# Shaping a nanobody against an SmpA/OmlA family protein

The target was an SmpA/OmlA family protein: MRIEPFFAAVLLSACGAAENLQQATTMDMIERQVRMPKEALALTRYSRFYTAAKSGEVIGTYVASAHNDLPVGQRRWVKDIYHLPAIDDGGCFIVNVIFDPKTNRVTQAFCNGVA

The starting binder was a nanobody, numbered sequentially along its chain: QVQLVESGGGSVQAGGSLRLSCAASGNLSRVRSMGWFRQAPGKEREGVAALRLKSGSTYYADSVKGRFTVSLDNAKNTVYLQMNSLKPEDTALYYCAASFFTNKEVLLQKQFIYYWGQGTQVTVSA

Computed backbone of the complex, before any changes:
């Protein structure tokens, strides 16, 4: 897929589609690798949110309920870290995942802390 | 944006004490923890101490347990690092850090830190 200014103007969806495809590929890689924490539910029991941090790593935040109009079992790439679920504590109701795109590895998967 | 401003660094002889301060300002609504990292020349930046803002729970690297204390002044949005019984190996540039995460195992890992201060130098002479 090539991206050109003409495509960007008329085909923002094509540029956005290429980015969405890369995002989907990244999320697929994460979900194929991730080992959910021992106390967590299966991956599919979470609504799953992803973004790239400004350091370049991809952060996943999984919520064991529907959240921000995303049903359990569905996933969404959000604009930035401020748009990830902002839930304090909750233990394994919330799972956090860190993915390093330089190595294509999930490097961490861990529950929120408890009060 | 969040801004973190460190102060209190300096030179001290082994066995001495220093207290570092980190004033936080800006949009703190997503910040869940704050802490301190350090970087000695030629080494990777490493976690030293962290504090969860809501609960006040504290966490320390093994190398500083019992000597360093992290604390919070909520009224001033300021986190402190009291460093006692200082050793030459504590010599480093010390960074204030702020994170969106609350899990203790990750609070001292640099990849979870979203905001950094510019650092303040601590030098401990033998």
């Amino acid at each position: 897929m090539r991206i050109e200014p003409f495509f960007a103007a008329v085909l923002l969806s094509a540029c956005g589609a290429a980015e969405n495809l890369q995002q989907a590929t990244t999320m697929d890689m994460i979900e194929r690798q991730v080992r959910m924490p021992k106390e967590a539910l299966a991956l599919t029991r979470y609504s799953r949110f992803y973004t790239a941090a400004k350091s370049g790593e991809v952060i996943g935040t999984y919520v064991a309920s529907a959240h921000n109009d995303l049903p359990v079992g569905q996933r969404r790439w959000v604009k930035d870290i401020y748009h990830l679920p902002a839930i304090d504590d909750g233990g394994c109701f919330i799972v956090n995942v860190i993915f390093d795109p330089k190595t294509n590895r999930v490097t961490q998967a861990f529950c929120n802390g408890v009060a | 944006q969040v801004q973190l401003v460190e102060s209190g660094g300096g030179s001290v002889q082994a066995g001495g004490s220093l207290r570092l301060s980190c004033a936080a300002s800006g949009n703190l609504s997503r910040v869940r923890s704050m802490g301190w990292f350090r970087q000695a020349p030629g080494k990777e930046r490493e976690g030293v101490a962290a504090l969860r803002l809501k609960s006040g729970s504290t966490y320390y690297a093994d190398s500083v347990k019992g000597r360093f204390t992290v604390s919070l002044d909520n009224a001033k949005n300021t986190v402190y690092l009291q460093m006692n019984s200082l050793k030459p190996e504590d010599t480093a540039l010390y960074y204030c850090a702020a994170s969106f995460f609350t899990n203790k195992e990750v609070l001292l890992q640099k990849q979870f830190i979203y905001y950094w201060g510019q650092g303040t130098q601590v030098t401990v002479s033998a």

All structures and binding effects described here were computed, and none was measured.

## The CDR3 loop

The first candidate carried p.Tyr114Arg in the binder's CDR3. The starting design, the initial incumbent, could not be placed reliably on the target, so Tyr114 had no assignable contacts. The variant was predicted to bind less tightly than the incumbent. Its placement was also uncertain, leaving no structural explanation.

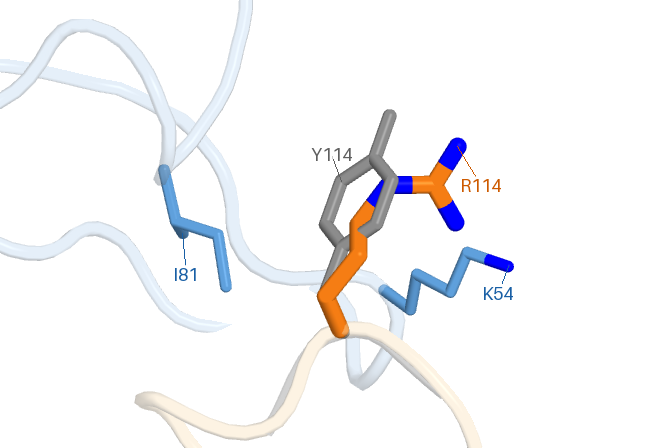
The p.Tyr114Arg site, with the old binder laid onto the new pose, the old side chain gray, the new one orange and target Lys54 and Ile81 blue. The close-ups each come from a single predicted structure, whose polar contacts are dashed; the discussion ignores those that don't recur across predictions.

The next candidate, p.Tyr114Phe, changed the same unplaced tyrosine. In the model it engaged the target more strongly, and it became the incumbent. The binder now had a defined position, with Phe114 against target Ala53 and Ile59. These nonpolar strand residues probably suited a plain ring better than a hydroxyl-bearing ring or a charged arginine.

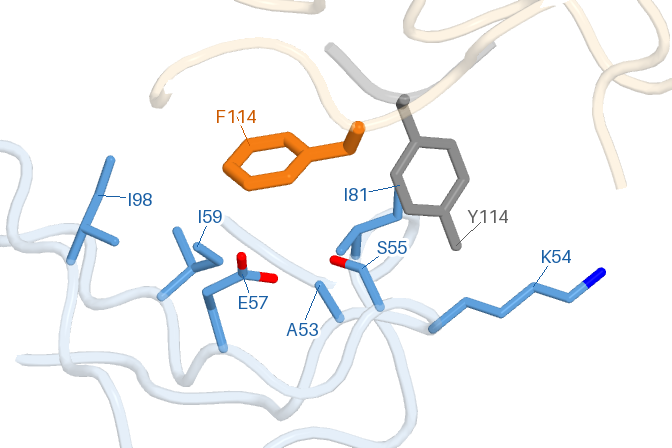
The p.Tyr114Phe site with target Ala53, Glu57, Ile59, Ile81 and Ile98.

The substitution p.Asn103Ser shortened a side chain that lay against target Phe110 and Asn112 and hydrogen-bonded to the backbone of target Cys111. It was expected to leave the binder less able to bind. No reliable complex emerged, perhaps because serine, although polar, was too short to reach that backbone.

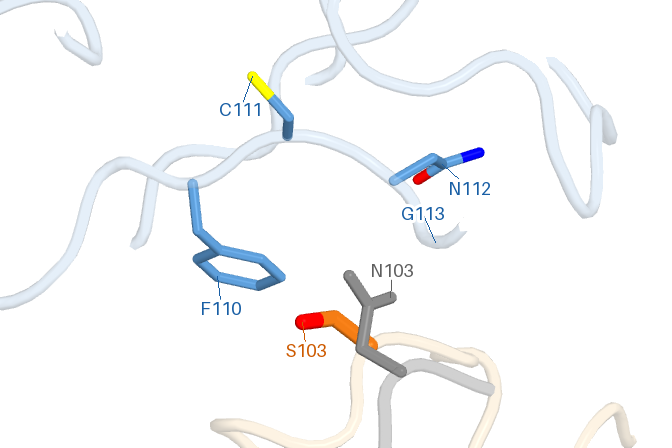
The p.Asn103Ser site with target Phe110, Cys111, Asn112 and Gly113.

With p.Tyr115Gln, the binder exchanged a ring that only grazed the target's helical Ile81 and Tyr82. Predicted binding was weaker than the incumbent's. Gln115 made no lasting contact, and while binder Phe101 gained target Ile98, binder Phe114 lost target Ile59. The tyrosine may have helped position its neighbour.

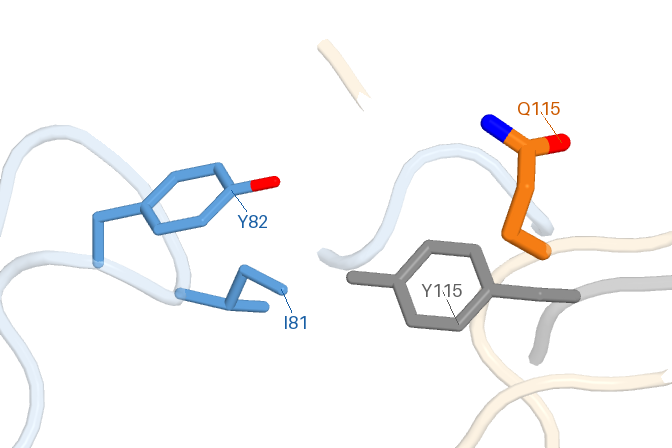
The p.Tyr115Gln site with target Ile81 and Tyr82.

## CDR1 beside target Tyr82 and Asp88

In CDR1, p.Ser29Thr added a methyl group to a residue that brushed target Tyr82. The modelled variant engaged the target about as strongly as the incumbent did and was not kept. Thr29 touched the tyrosine just as lightly. New contacts from binder Phe101 to target Ile98 and binder Phe114 to target Glu57 brought no evident benefit.

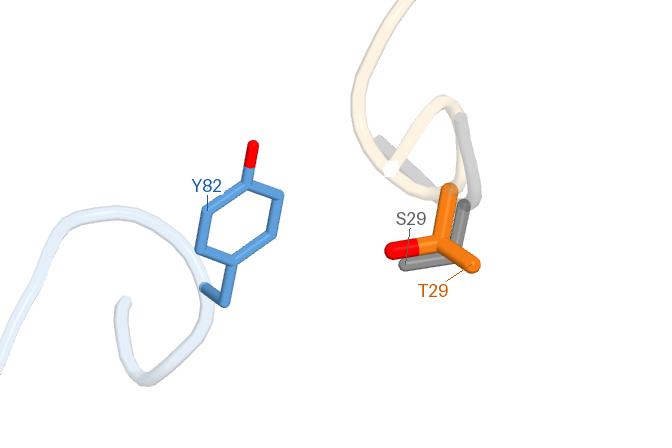
The p.Ser29Thr site with target Tyr82.

The substitution p.Arg32Glu reversed the charge of a residue that rested against target Asp88 and formed a salt bridge with it. This was predicted to leave the binder less able to bind, and the complex lost its defined arrangement. Two facing carboxylates would plausibly have turned attraction into repulsion.

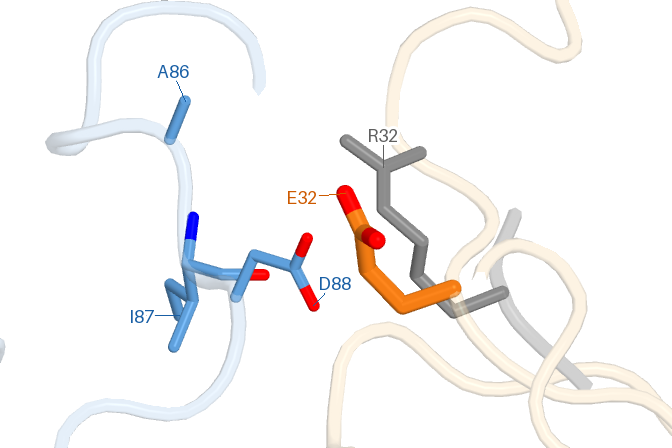
The p.Arg32Glu site with target Ala86, Ile87 and Asp88.

## CDR3 over target Ile98 and Phe110

The p.Phe112Thr candidate replaced a ring that lay across target Ile98, Gln108 and Phe110. It was computed to bind more tightly and became the incumbent. Thr112 retained only target Phe110, but binder Phe101 gained target Ile98, binder Phe114 gained target Glu57, and binder Arg30 hydrogen-bonded to the backbone of target Pro85. A smaller residue may have let the surrounding interface settle, although the two packing gains had also appeared with p.Ser29Thr without helping.

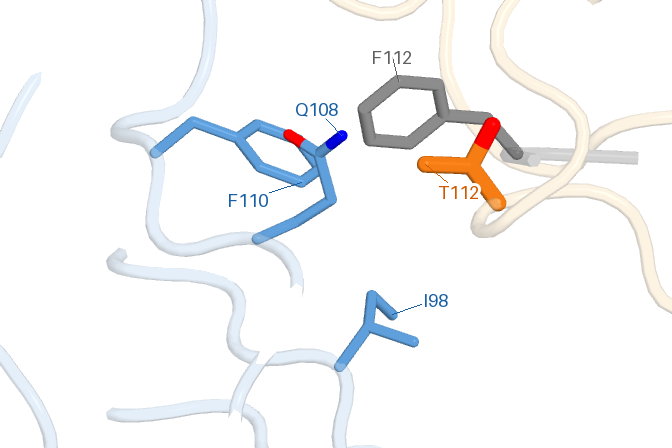
The p.Phe112Thr site with target Ile98, Gln108 and Phe110.

Next, p.Phe101Leu replaced a ring that contacted target Asn96, Ile98 and Phe110. In the prediction, this variant engaged the target far less strongly than the incumbent did. Leu101 kept only target Phe110, and binder Asn103, Thr112 and Phe114 each lost a contact. New contacts from binder Gln1 to target Lys54 and binder Thr112 to target Ile98 did not compensate. Spanning this patch seemed to require a broad ring as well as nonpolar character.

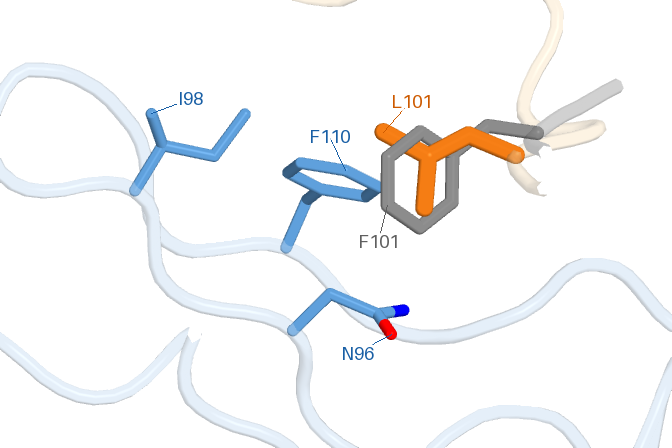
The p.Phe101Leu site with target Asn96, Ile98 and Phe110.

The substitution p.Thr112Ser removed a methyl group from the threonine resting on target Phe110. It was expected to weaken binding. Ser112 only skimmed target Ile98, which binder Phe114 no longer reached, though binder Val106 gained target Gln108. Threonine apparently offered a useful middle size, less bulky than phenylalanine yet better able to pack than serine.

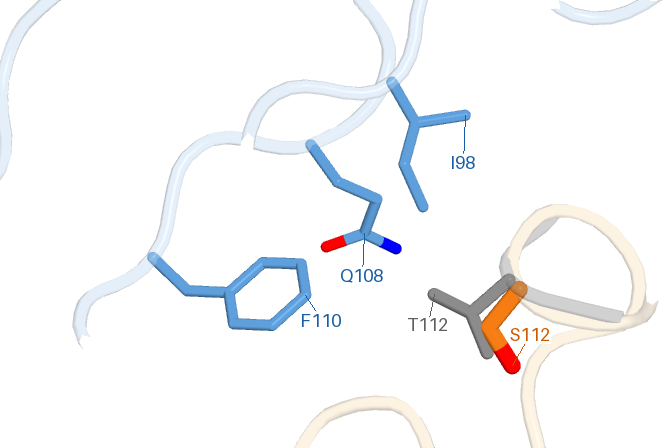
The p.Thr112Ser site with target Ile98, Gln108 and Phe110.

## CDR1 and the target backbone

The p.Arg30Gln candidate altered an arginine that hydrogen-bonded to the backbone of target Ile81, Leu84 and Pro85 and leaned on target Tyr82 and Ala86. It was predicted to bind less tightly than the incumbent. Gln30 kept only the tyrosine contact, and several CDR3 contacts disappeared. Salt bridges from binder Arg52 and Lys54 to target Asp89 and Asp88, respectively, did not make up the loss. Glutamine probably could not match arginine's ability to donate hydrogen bonds to several carbonyls at once.

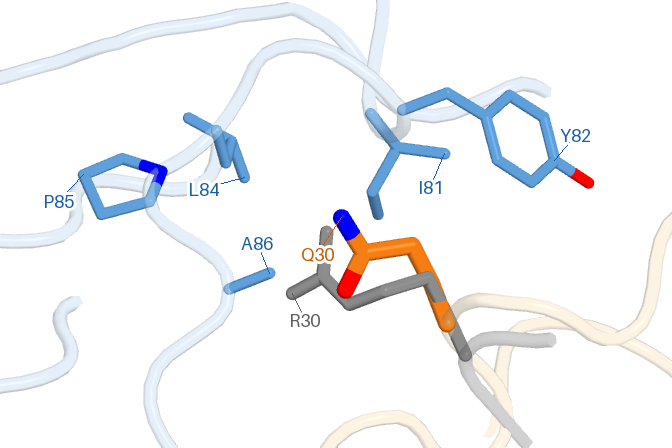
The p.Arg30Gln site with target Ile81, Tyr82, Leu84, Pro85 and Ala86.

The substitution p.Arg30Leu put a nonpolar side chain in place of the same backbone-binding arginine. Modelled engagement was far weaker than the incumbent's, and the binder could no longer be placed with confidence. Leucine's side chain had no hydrogen-bond donor, which likely left the target's carbonyls without a partner.

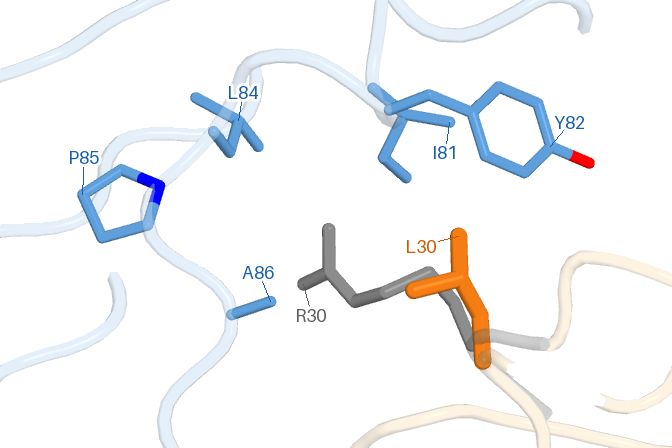
The p.Arg30Leu site with target Ile81, Tyr82, Leu84, Pro85 and Ala86.

## CDR3 along the target's strands

With p.Phe114Tyr, a hydroxyl returned to a ring that now contacted target Ala53, Glu57, Ile59, Ile81 and Ile98. The change was expected to leave the binder less able to bind. Tyr114 kept target Ala53, Ile59 and Ile81 but lost the other two, and binder Thr112 lost target Phe110. As in the earlier comparison, this largely nonpolar site seemed to accommodate the hydroxyl poorly.

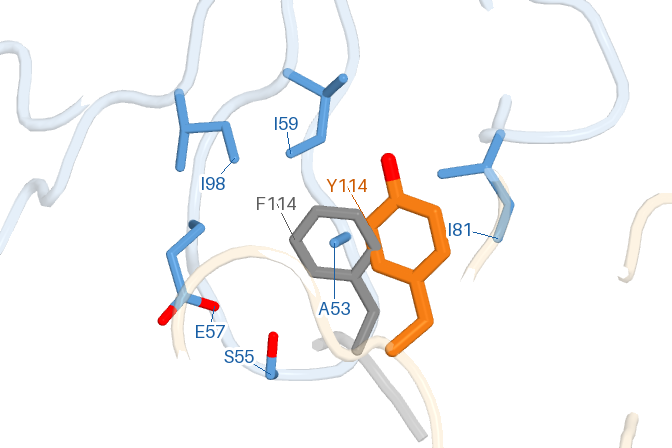
The p.Phe114Tyr site with target Ala53, Glu57, Ile59, Ile81 and Ile98.

The p.Gln109Lys candidate introduced a positive charge where glutamine had lightly touched target Gln108. It was computed to bind more tightly and became the incumbent. Lys109 made the same marginal contact and nothing changed elsewhere, so the contacts did not explain the gain.

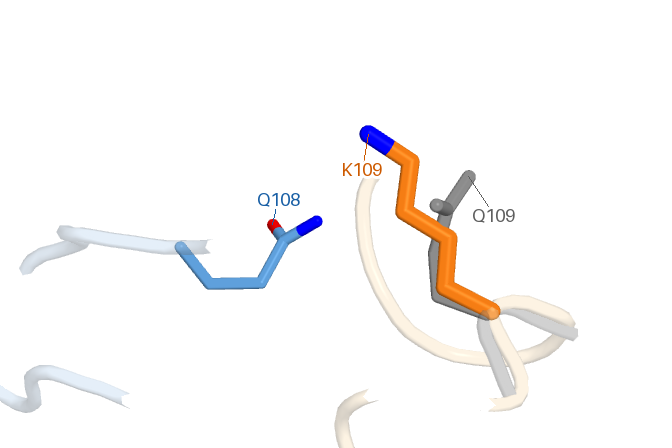
The p.Gln109Lys site with target Gln108.

The substitution p.Asn103Trp enlarged the residue that sat against target Phe110 and hydrogen-bonded to the backbone of target Cys111. In the model, the variant engaged the target far less strongly. Trp103 covered target Phe110, Asn112 and Gly113, but the hydrogen bond vanished and binder Phe114 lost target Glu57 and Ile98. Together with the serine result, this suggested that a well-placed amide mattered more here than added surface.

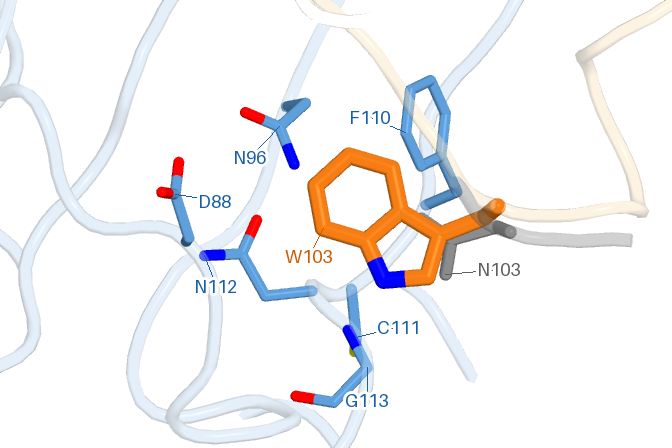
The p.Asn103Trp site with target Phe110, Cys111, Asn112 and Gly113.

## Around the target helix at Ile81 and Tyr82

In CDR3, p.Phe100Ile replaced a ring resting on target Ile81. It was predicted to leave the binder far better able to bind, and the candidate became the incumbent. Ile100 kept the same partner, while binder Thr102 gained a hydrogen bond to the backbone of target Asp88 and binder Thr112 reached target Ile98. Binder Arg30 now packed against target Ile81, which binder Phe114 released. The compact, beta-branched side chain may have seated the loop better.

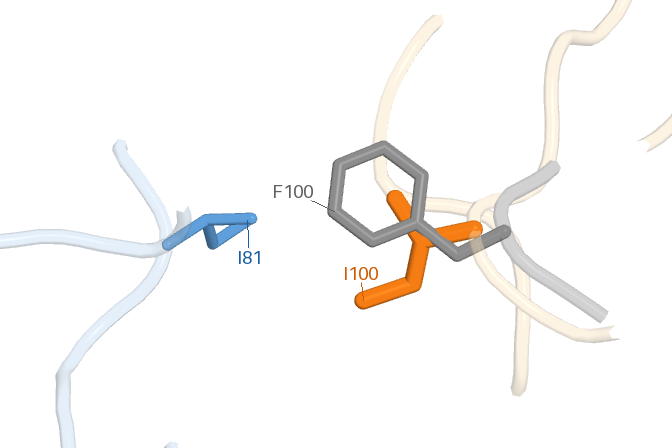
The p.Phe100Ile site with target Ile81.

The p.Arg30Ser candidate shortened the CDR1 arginine, which now bonded to the backbone of target Ile81 and Leu84 and lay against target Ile81, Tyr82 and Ala86. Predicted binding was far weaker than the incumbent's. Ser30 retained only target Tyr82, and binder Gln111 lost target Thr107. New polar contacts from binder Arg52 and Thr102 did not compensate. Like glutamine and leucine, serine presumably lacked the necessary combination of reach and hydrogen-bond donors.

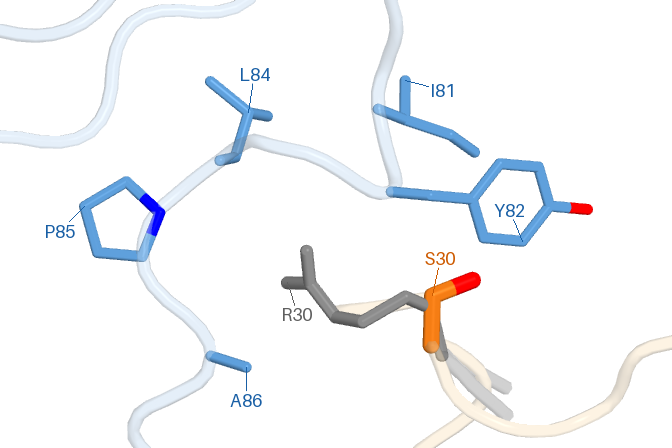
The p.Arg30Ser site with target Ile81, Tyr82, Leu84, Pro85 and Ala86.

The substitution p.Ile100Leu moved the branch point of the side chain touching target Ile81. The modelled variant engaged the target less strongly than the incumbent did. Leu100 still met that residue, but binder Thr102 lost its bond to target Asp88, and binder Thr112 lost target Ile98 and Phe110. Since all three residues tried here reached the same partner, isoleucine's advantage probably lay in how it shaped the loop.

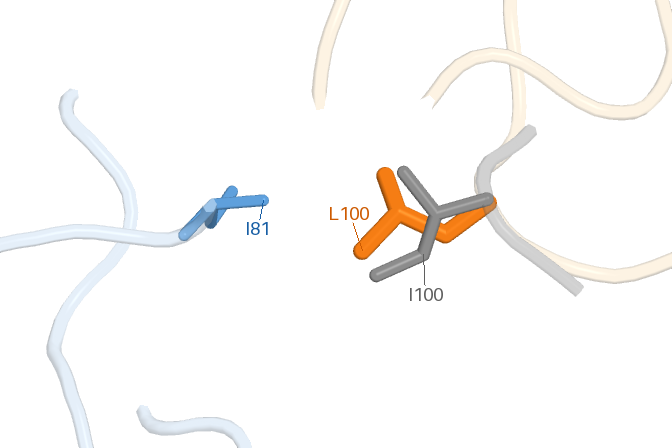
The p.Ile100Leu site with target Ile81.

With p.Ser29Ile, a larger nonpolar residue replaced the serine that grazed target Tyr82. The binder was expected to remain about as able to bind, and the incumbent stayed. Ile29 packed more fully against the tyrosine, but, as with threonine, contact from this position appeared to count for little.

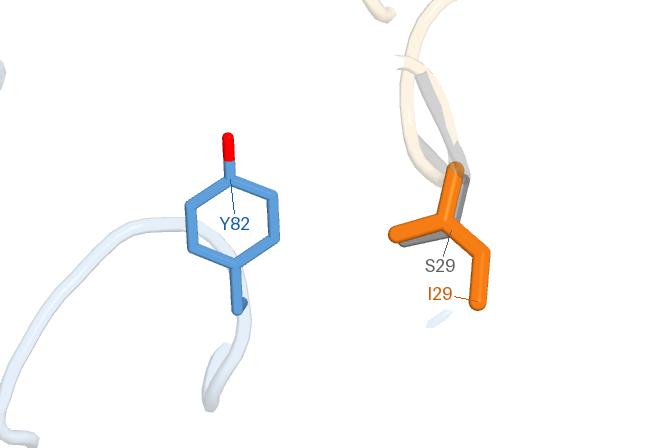
The p.Ser29Ile site with target Tyr82.

## The interface as a whole

The best design combined p.Phe100Ile, p.Gln109Lys, p.Phe112Thr and p.Tyr114Phe, all in CDR3. It had a confidently modelled interface and was predicted to bind far better than the starting nanobody.

Its sequence was: QVQLVESGGGSVQAGGSLRLSCAASGNLSRVRSMGWFRQAPGKEREGVAALRLKSGSTYYADSVKGRFTVSLDNAKNTVYLQMNSLKPEDTALYYCAASIFTNKEVLLKKQTIFYWGQGTQVTVSA

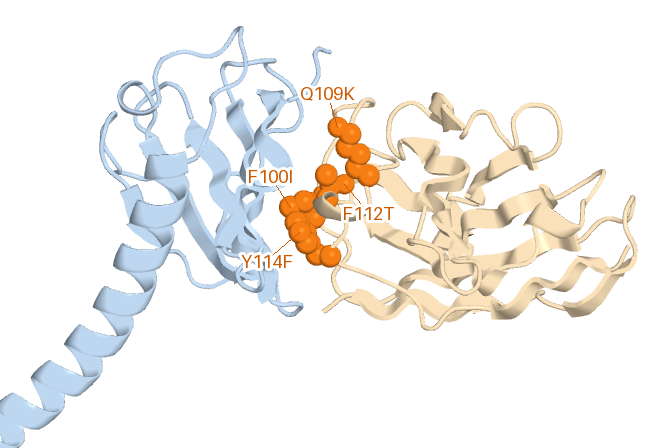
The whole final complex, with the target pale blue, the binder pale orange and side chains that differ from the start as orange spheres.

The predictions favored a binder with three polar anchors: Arg30 for the backbone of target Ile81 and Leu84, Arg32 for the charge of target Asp88, and Asn103 for the backbone of target Cys111. On the target's strands they favored phenylalanine at binder position 101, spanning target Asn96, Ile98 and Phe110, and at position 114, beside target Ala53 and Ile59. Beta-branched residues did best at binder positions 100 and 112, with isoleucine on target Ile81 and threonine on target Phe110. Binder Lys109 and Tyr115 were preferred despite little direct contact, whereas position 29 tolerated both substitutions tried.

The predictions disfavored replacing the binder's polar anchors, removing the ring at 101, adding a hydroxyl or charge at 114, and using phenylalanine at 100 or 112. Even close relatives, leucine at 100 and serine at 112, fell short, suggesting that side-chain shape mattered as well as chemical class.